Biochemist: The starting design is a nanobody against a chemokine interleukin-8-like domain-containing protein.

The target sequence is STAILEANGSYQNCRCMKHTSDFIHPKKYESIEIIPLGGACRTTEIILKLKKGPKVCVNPNAPWMKKVLSNL

The nanobody sequence is QVQLVESGGGLVQPGGSLRLSCAASGFTISDDLMTWVRQAPGKGPEWIAVILLDGRAFRTDSTKGRFTISRDNAKNTLYLQMTSLKPEDTALYYCAKNGDDDPGKYYRGPGTQVTVSS

In silico complex, binder last:
């Protein structure tokens, strides 16, 4: 199954200092956290919680990420 | 070039309803995450709702389920259906998306004013 999708509330600052564009296979995701632009961060942030390992900030414009979001 | 133009705002009494529109040009609206944001006088911007590329939508808890985002891909237009409006919903409402390059960029429209007053 695909990861659980979440849209979190406002934050005081951007959660992500850096973003990766490197492909991460959907089978590795535990959940996908979407923080919509607005509030403290001027850009939408996508944070992957992996089944194993740390959370990863992903470039929302990466073509592979767009494909993942289109096929949920 | 990307353009976003909001419409549908106005003066409405408490308890009323409005549907906001965001006409997009220069890109296909279903190819990006689209967000409605509002900014009330003296307050920072607040995201209201987001629609994903596949059409799934999420909305902020603060509006208590009264606002619903949707889109019409044939018209390349984003919508925000607002119901049970309250004076605290008074704000400038605009649609926005991330820019195609550096994450520090974004596009928004000029916004449409919603004023809820008796």
């Amino acid at each position: 199954s695909t990861a659980i999708l979440e849209a979190n509330g406002s934050y005081q600052n951007c959660r992500c200092m850096k973003h990766t564009s490197d492909f991460i296979h959907p089978k590795k995701y535990e959940s996908i956290e979407i923080i919509p632009l607005g509030g403290a961060c001027r850009t939408t942030e996508i944070i992957l919680k992996l089944k194993k390992g740390p959370k990863v900030c992903v470039n929302p414009n990466a073509p592979w990420m767009k494909k993942v979001l289109s096929n949920l | 070039q990307v353009q976003l133009v909001e419409s549908g705002g106005g003066l409405v009494q408490p308890g009323g309803s409005l549907r906001l529109s965001c006409a997009a040009s220069g890109f296909t609206i279903s190819d990006d995450l689209m967000t409605w944001v509002r900014q009330a006088p003296g307050k920072g911007p607040e995201w209201i709702a987001v629609i994903l590329l596949d059409g799934r939508a999420f909305r902020t808890d603060s509006t208590k389920g009264r606002f619903t985002i949707s889109r019409d891909n044939a018209k390349n237009t984003l919508y925000l259906q607002m119901t049970s409006l309250k004076p605290e919903d008074t704000a400038l409402y605009y649609c926005a998306k991330n820019g195609d390059d550096d994450p520090g960029k974004y596009y928004r429209g000029p916004g449409t004013q919603v004023t809820v007053s008796s």

How does it sit?

Structural biologist: Every structure and outcome here is predicted, and no binding has been measured. Numbering runs sequentially along each chain, without an antibody scheme.

CDR1 and CDR2 meet the target's helix, where binder Asp32 forms a salt bridge with target Lys66, and binder Leu33 and Leu53 lie against target Leu69. Framework Val37, Pro45 and Trp47 cover the target loop from Pro36 to Gly39. CDR3 reaches target His19, Asn61 and the stretch from Arg42 to Thr44. Each variant is compared with its parent, the best design so far.

Biochemist: What happens with K97R and N98G in CDR3?

Structural biologist: The calculation strongly disfavors them. In the parent, Lys97 only grazes target Leu37, but Asn98 rests against target Thr43 and Thr44 and hydrogen-bonds to the Thr44 backbone. Glycine probably gives up that grip and loosens the loop, although the variant cannot be placed reliably.

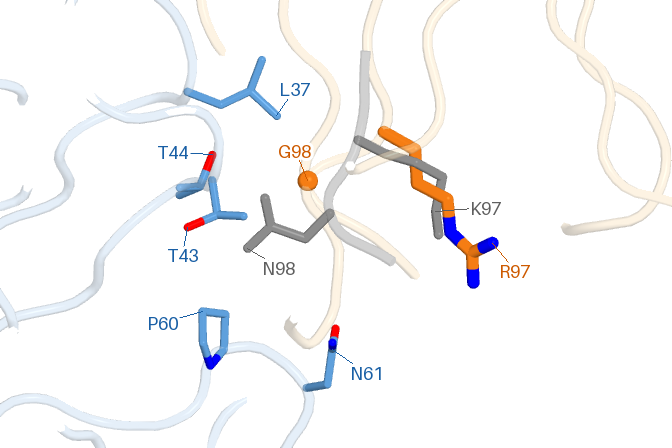
N98G and K97R laid onto the parent's pose, with old side chains gray, new ones orange, and target residues including Leu37, Thr43 and Thr44 blue. Each close-up shows one of several predicted models, with close polar atoms joined by dashes; the text goes by what most predictions agree on, which may be fewer bonds.

Biochemist: And T35L in CDR1 with A96F in CDR3?

Structural biologist: This pair is also strongly disfavored. The binder's small Thr35 and Ala96 both face target Leu37, the alanine more closely. Larger side chains may not fit there, but no dependable complex emerges to show it.

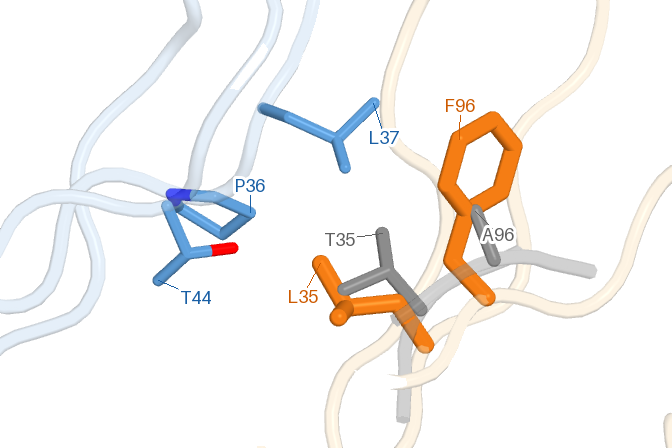
T35L and A96F beside target Pro36, Leu37 and Thr44.

Biochemist: How about N98F with Y106N?

Structural biologist: They are strongly disfavored, and the binding position is uncertain. Phenylalanine lacks the hydrogen-bonding amide of binder Asn98, while Y106N removes a CDR3 ring that lies against target Arg42. Either loss could matter.

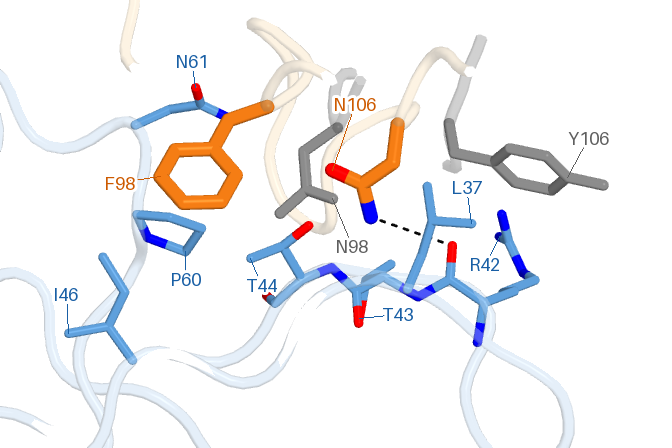
N98F and Y106N near target Arg42, Thr43 and Thr44.

Biochemist: What do L52Y and D100E do?

Structural biologist: The calculation disfavors this variant and cannot settle its placement. The parent's Leu52, in CDR2, makes a hydrophobic contact with Ile34 on a target strand, whereas Asp100 in CDR3 merely brushes target Asn61. I suspect the bulkier, more polar tyrosine, but its effect is not isolated.

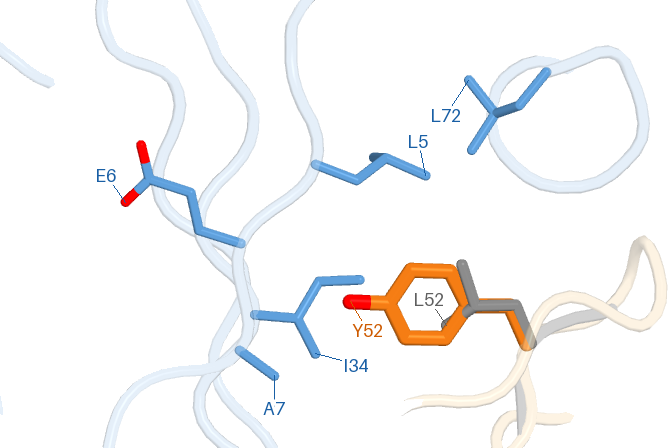
L52Y laid onto the parent's pose, near target Ile34 and Leu72.

Biochemist: Suppose CDR3 takes two leucines, K97L and P103L.

Structural biologist: The calculation is essentially indifferent, so the parent stays. Binder Leu97 skims target Leu37 just as lysine does. Binder Leu103 keeps proline's contact with target His19 and adds Lys18, but loses a backbone hydrogen bond to target Thr43. Gain and loss may cancel.

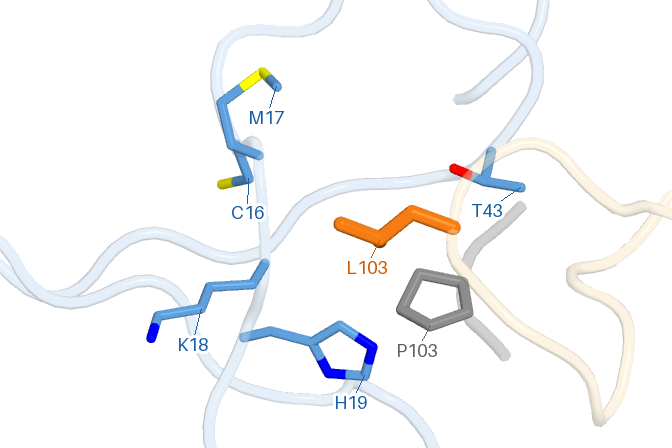
P103L with the parent laid onto the new pose, near target Lys18, His19 and Thr43.

Biochemist: What about L53P with N98E?

Structural biologist: That combination is disfavored, with no trustworthy arrangement to inspect. Proline replaces a CDR2 leucine that covers target Lys66, Leu69 and Ser70, and it restricts the backbone. Glutamate may be too long for the asparagine's place beside target Thr44.

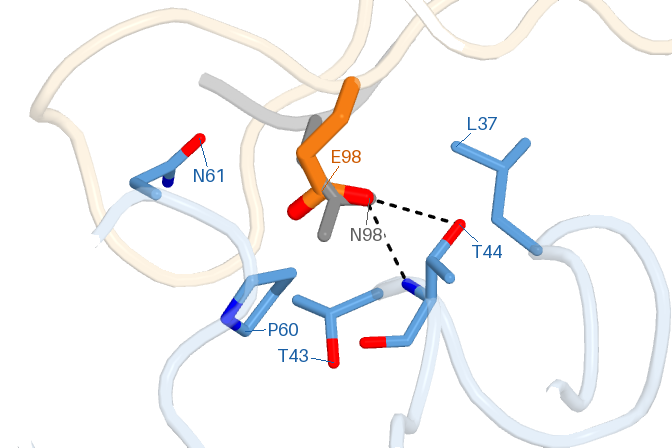
N98E near target Thr43 and Thr44.

Biochemist: And D54F with N98L?

Structural biologist: Strongly disfavored, and again the placement is unresolved. The parent's Asp54, in CDR2, lies against target Ser70, where phenylalanine could be too bulky. Leucine at binder position 98 is roughly asparagine's size, but its side chain cannot hydrogen-bond to the target backbone.

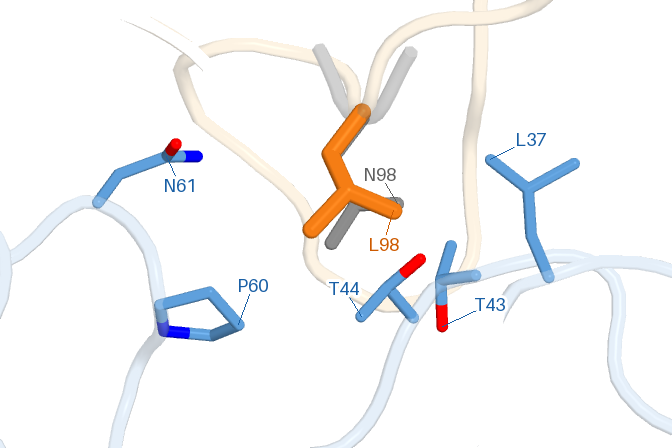
N98L laid onto the parent's pose, near target Thr43 and Thr44.

Biochemist: What does L33I do on its own?

Structural biologist: It is favored by the calculation and gives us a new parent. Leucine at this CDR1 position contacts target Leu69, while isoleucine also reaches target Thr44 and Ile46. Branching closer to the backbone seems to fit better between the target's helix and strand. Binder Trp47 also gains contact with target Gly38.

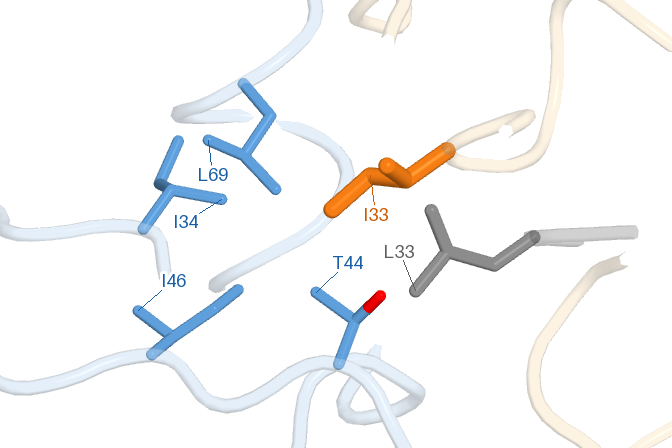
L33I among target Ile34, Thr44, Ile46 and Leu69.

Biochemist: How does P103Y fare on that parent?

Structural biologist: It comes out about level and is not kept. In this parent, Pro103 only brushes target Asn8, and tyrosine finds no lasting partner, so the ring apparently adds nothing to the interface.

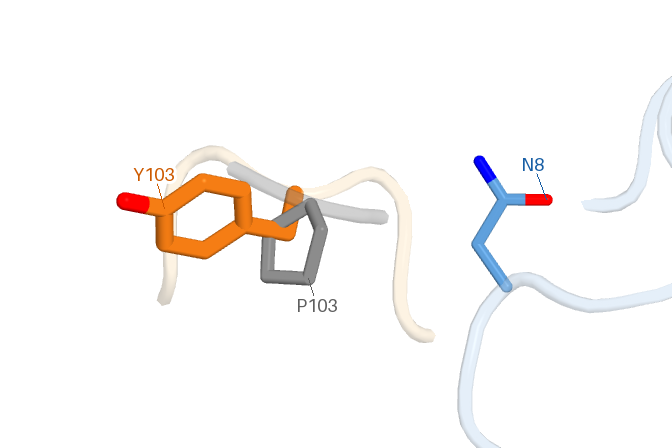
P103Y with target Asn8.

Biochemist: What about L52Y with Y107M?

Structural biologist: The calculation strongly disfavors the pair and finds no convincing placement. Binder Tyr107 in CDR3 has no stable target contact, though it might support the loop. Leu52 again gives way to tyrosine opposite target Ile34, which hints at a poor fit without separating the changes.

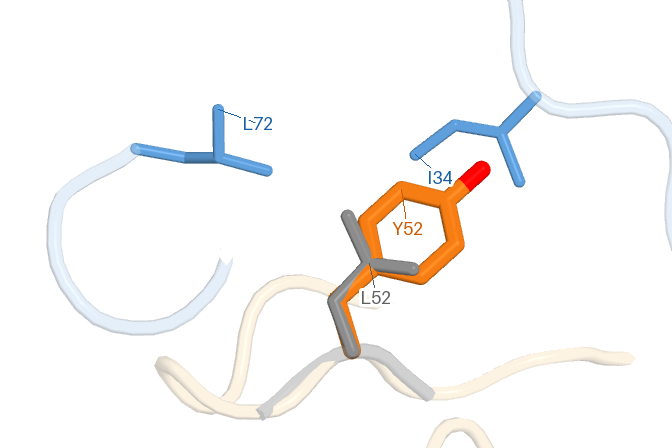
L52Y beside target Ile34 and Leu72.

Biochemist: And two valines in CDR2, L53V and D54V?

Structural biologist: They are disfavored. Binder Val53 loses leucine's hold on the target helix, probably because it is too short. Binder Val54 still meets target Ser70, but loses contact with Leu72 and a bond between its backbone and that of Leu69. The salt bridge from binder Asp32 to target Lys66 also disappears.

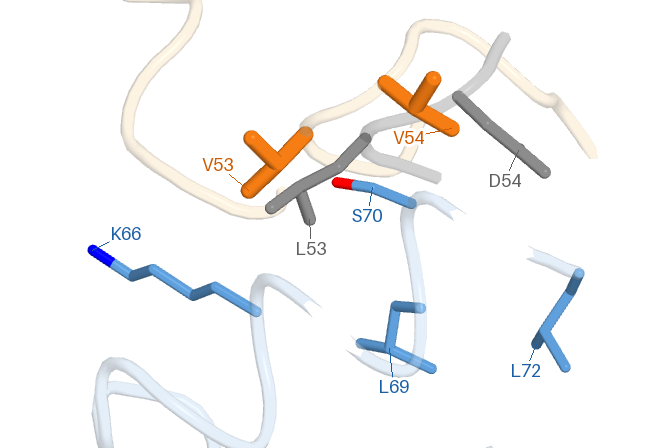
D54V and L53V with target Lys66, Leu69, Ser70 and Leu72.

Biochemist: What comes of N98D with D102Y?

Structural biologist: The calculation favors this variant, and both changes carry forward. Binder Asp98 keeps the bond to the target Thr44 backbone and adds one to that threonine's side chain, while giving up contact with Thr43. Further along CDR3, Asp102 has no consistent partner, but Tyr102 nestles against target His19, Thr43, Asn59 and Pro60, hydrogen-bonding to His19 and the Thr44 backbone.

A ring with a polar tip seems well suited to these loops, though the credit belongs to the pair. Meanwhile, binder Ile33 loses target Thr44, and binder Asp54 loses target Leu69 and Leu72.

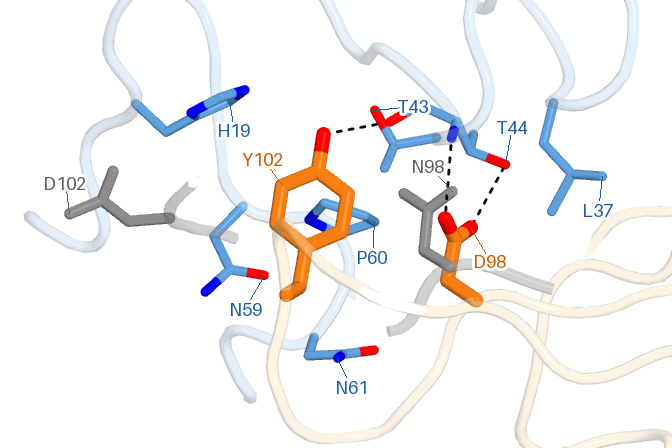
N98D and D102Y among target His19, Thr43, Thr44, Asn59 and Pro60.

Biochemist: Back in CDR1, what does D32Y do?

Structural biologist: It is disfavored. The tyrosine still lies against target Lys66, but cannot reproduce aspartate's salt bridge. That suggests the negative charge is worth more here than added surface.

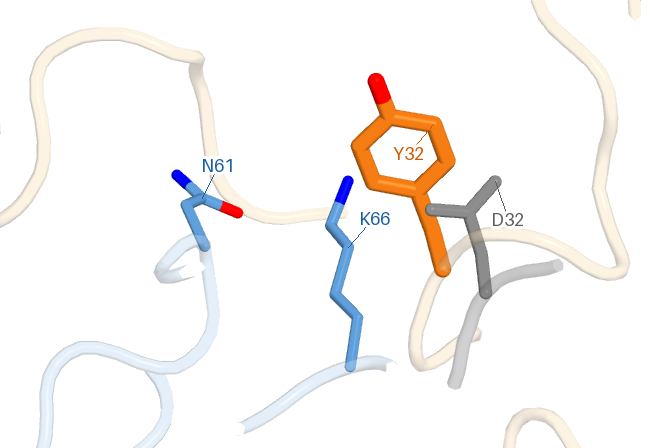
D32Y near target Asn61 and Lys66.

Biochemist: How about D54G with Y106L?

Structural biologist: This variant is strongly favored and becomes the parent. Binder Gly54 makes only glancing contact with the target helix, and binder Leu106 keeps target Leu37 while letting go of Arg42. Elsewhere, binder Thr35 gains contact with target Leu37, and binder Leu52 with target Leu72. Smaller residues may let their neighbors settle closer, but the contacts do not fully explain so large a gain or show which change drives it.

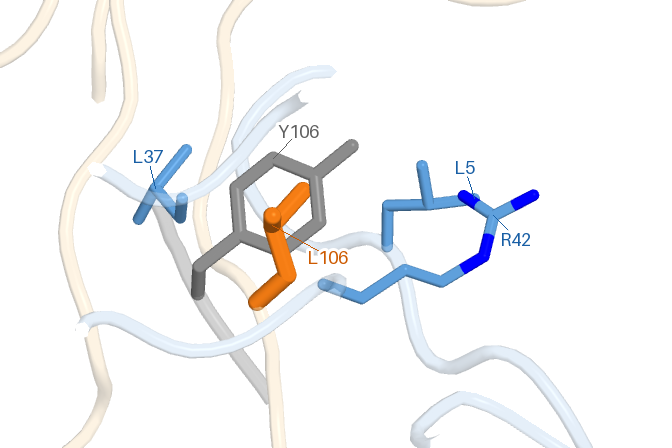
Y106L with target Leu5, Leu37 and Arg42.

Biochemist: And G104L in CDR3?

Structural biologist: The calculation disfavors it. Glycine hardly reaches target Thr43, whereas leucine contacts both Thr43 and Pro60. However, binder Tyr102 loses its Thr43 contact and its hydrogen bonds to target His19 and Thr44. The leucine appears to compete for the tyrosine's space.

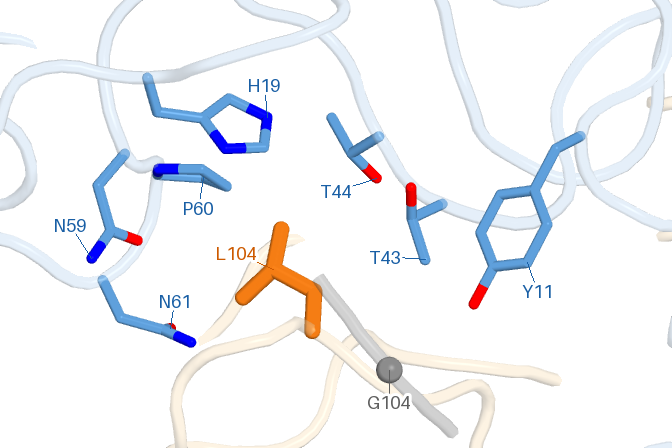
G104L near target His19, Thr43, Thr44 and Pro60.

Biochemist: What happens with D98T and Y102Q?

Structural biologist: Together they are strongly disfavored. Binder Thr98 retains the bond to the target Thr44 backbone but not to its side chain, and binder Gln102 holds none of tyrosine's contacts. Binder Ile33 regains target Thr44, apparently too little to compensate. A flexible amide is probably a poor substitute for the ring.

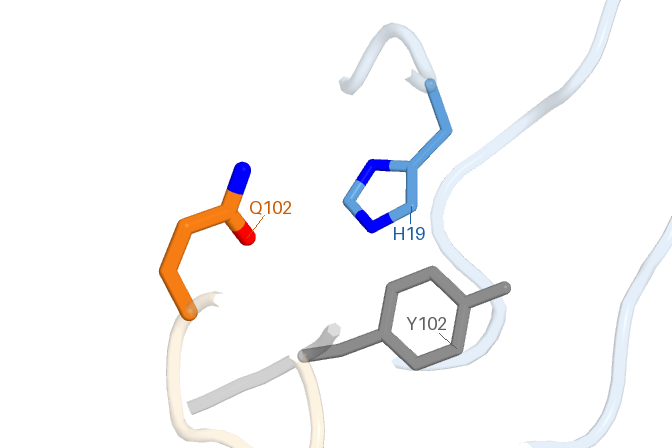
Y102Q with the parent laid onto the new pose, beside target His19.

Biochemist: What about two glutamates, L53E and P103E?

Structural biologist: The calculation strongly disfavors them. Binder Glu53 stays against target Leu69 and Ser70 but loses Lys66, despite their opposite charges. Binder Glu103 loses proline's contact with target His19. Since position 103 tolerates other changes, I suspect the cost of placing a charge against the target's hydrophobic Leu69, though either glutamate could contribute.

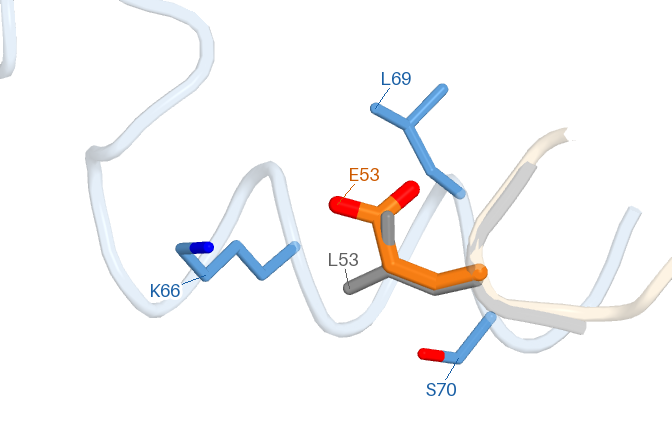
L53E with target Lys66, Leu69 and Ser70.

Biochemist: And D98E alone?

Structural biologist: It is strongly disfavored, even though the charge is unchanged. Glutamate keeps the hydrogen bonds to target Thr44 and adds contact with Leu37 and Thr43. But binder Tyr102 loses target Thr43 and its bond to the Thr44 backbone, and binder Pro103 loses target His19. The extra methylene seems to push the rest of the loop out of place.

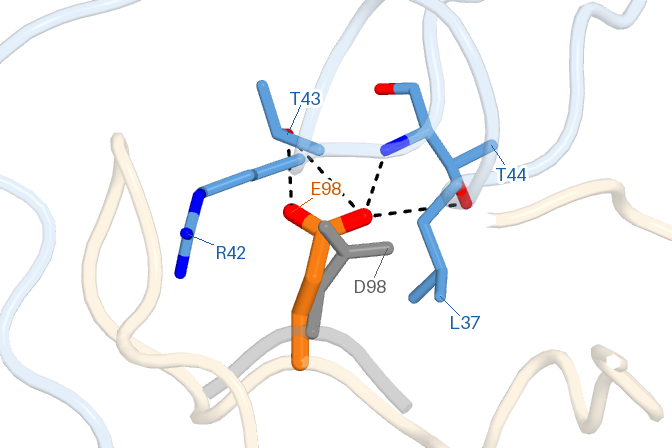
D98E among target Leu37, Arg42, Thr43 and Thr44.

Biochemist: Which design ranks highest overall?

Structural biologist: The one carrying L33I, D54G, N98D, D102Y and Y106L. It is strongly favored over the start, and its interface is predicted with confidence.

Its sequence is QVQLVESGGGLVQPGGSLRLSCAASGFTISDDIMTWVRQAPGKGPEWIAVILLGGRAFRTDSTKGRFTISRDNAKNTLYLQMTSLKPEDTALYYCAKDGDDYPGKLYRGPGTQVTVSS

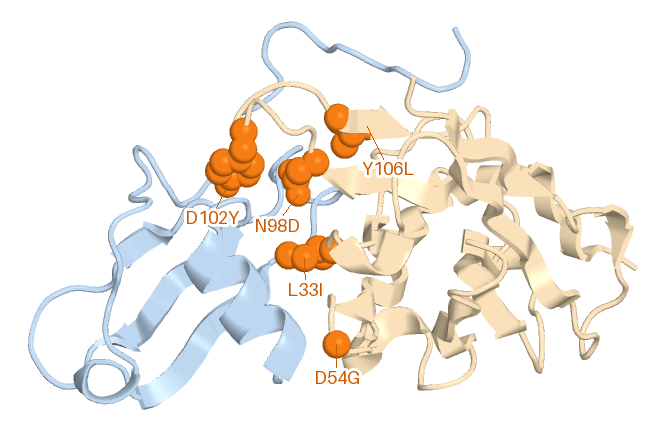
The whole final complex, with the target pale blue, the binder pale orange, and side chains that differ from the start as orange spheres.

Biochemist: So what does this target want from a binder?

Structural biologist: Along the target's helix and nearby strand, the predictions favor a binder with acidic Asp32 facing target Lys66, and aliphatic Ile33, Leu52 and Leu53. Around target Leu37, they favor keeping binder Thr35 and Ala96 small. Binder Leu106 meets that same leucine and is favored together with Gly54. In CDR3, they favor short, polar Asp98 bonded to target Thr44, paired with aromatic Tyr102 reaching target His19 and Thr44.

The predictions argue against losing the salt bridge, shortening or charging binder position 53, or adding bulk at 35, 52 and 96, although much of that evidence comes from paired changes. They also argue against lengthening binder Asp98 or putting leucine in place of Gly104, where new contacts come at the expense of those made by Tyr102.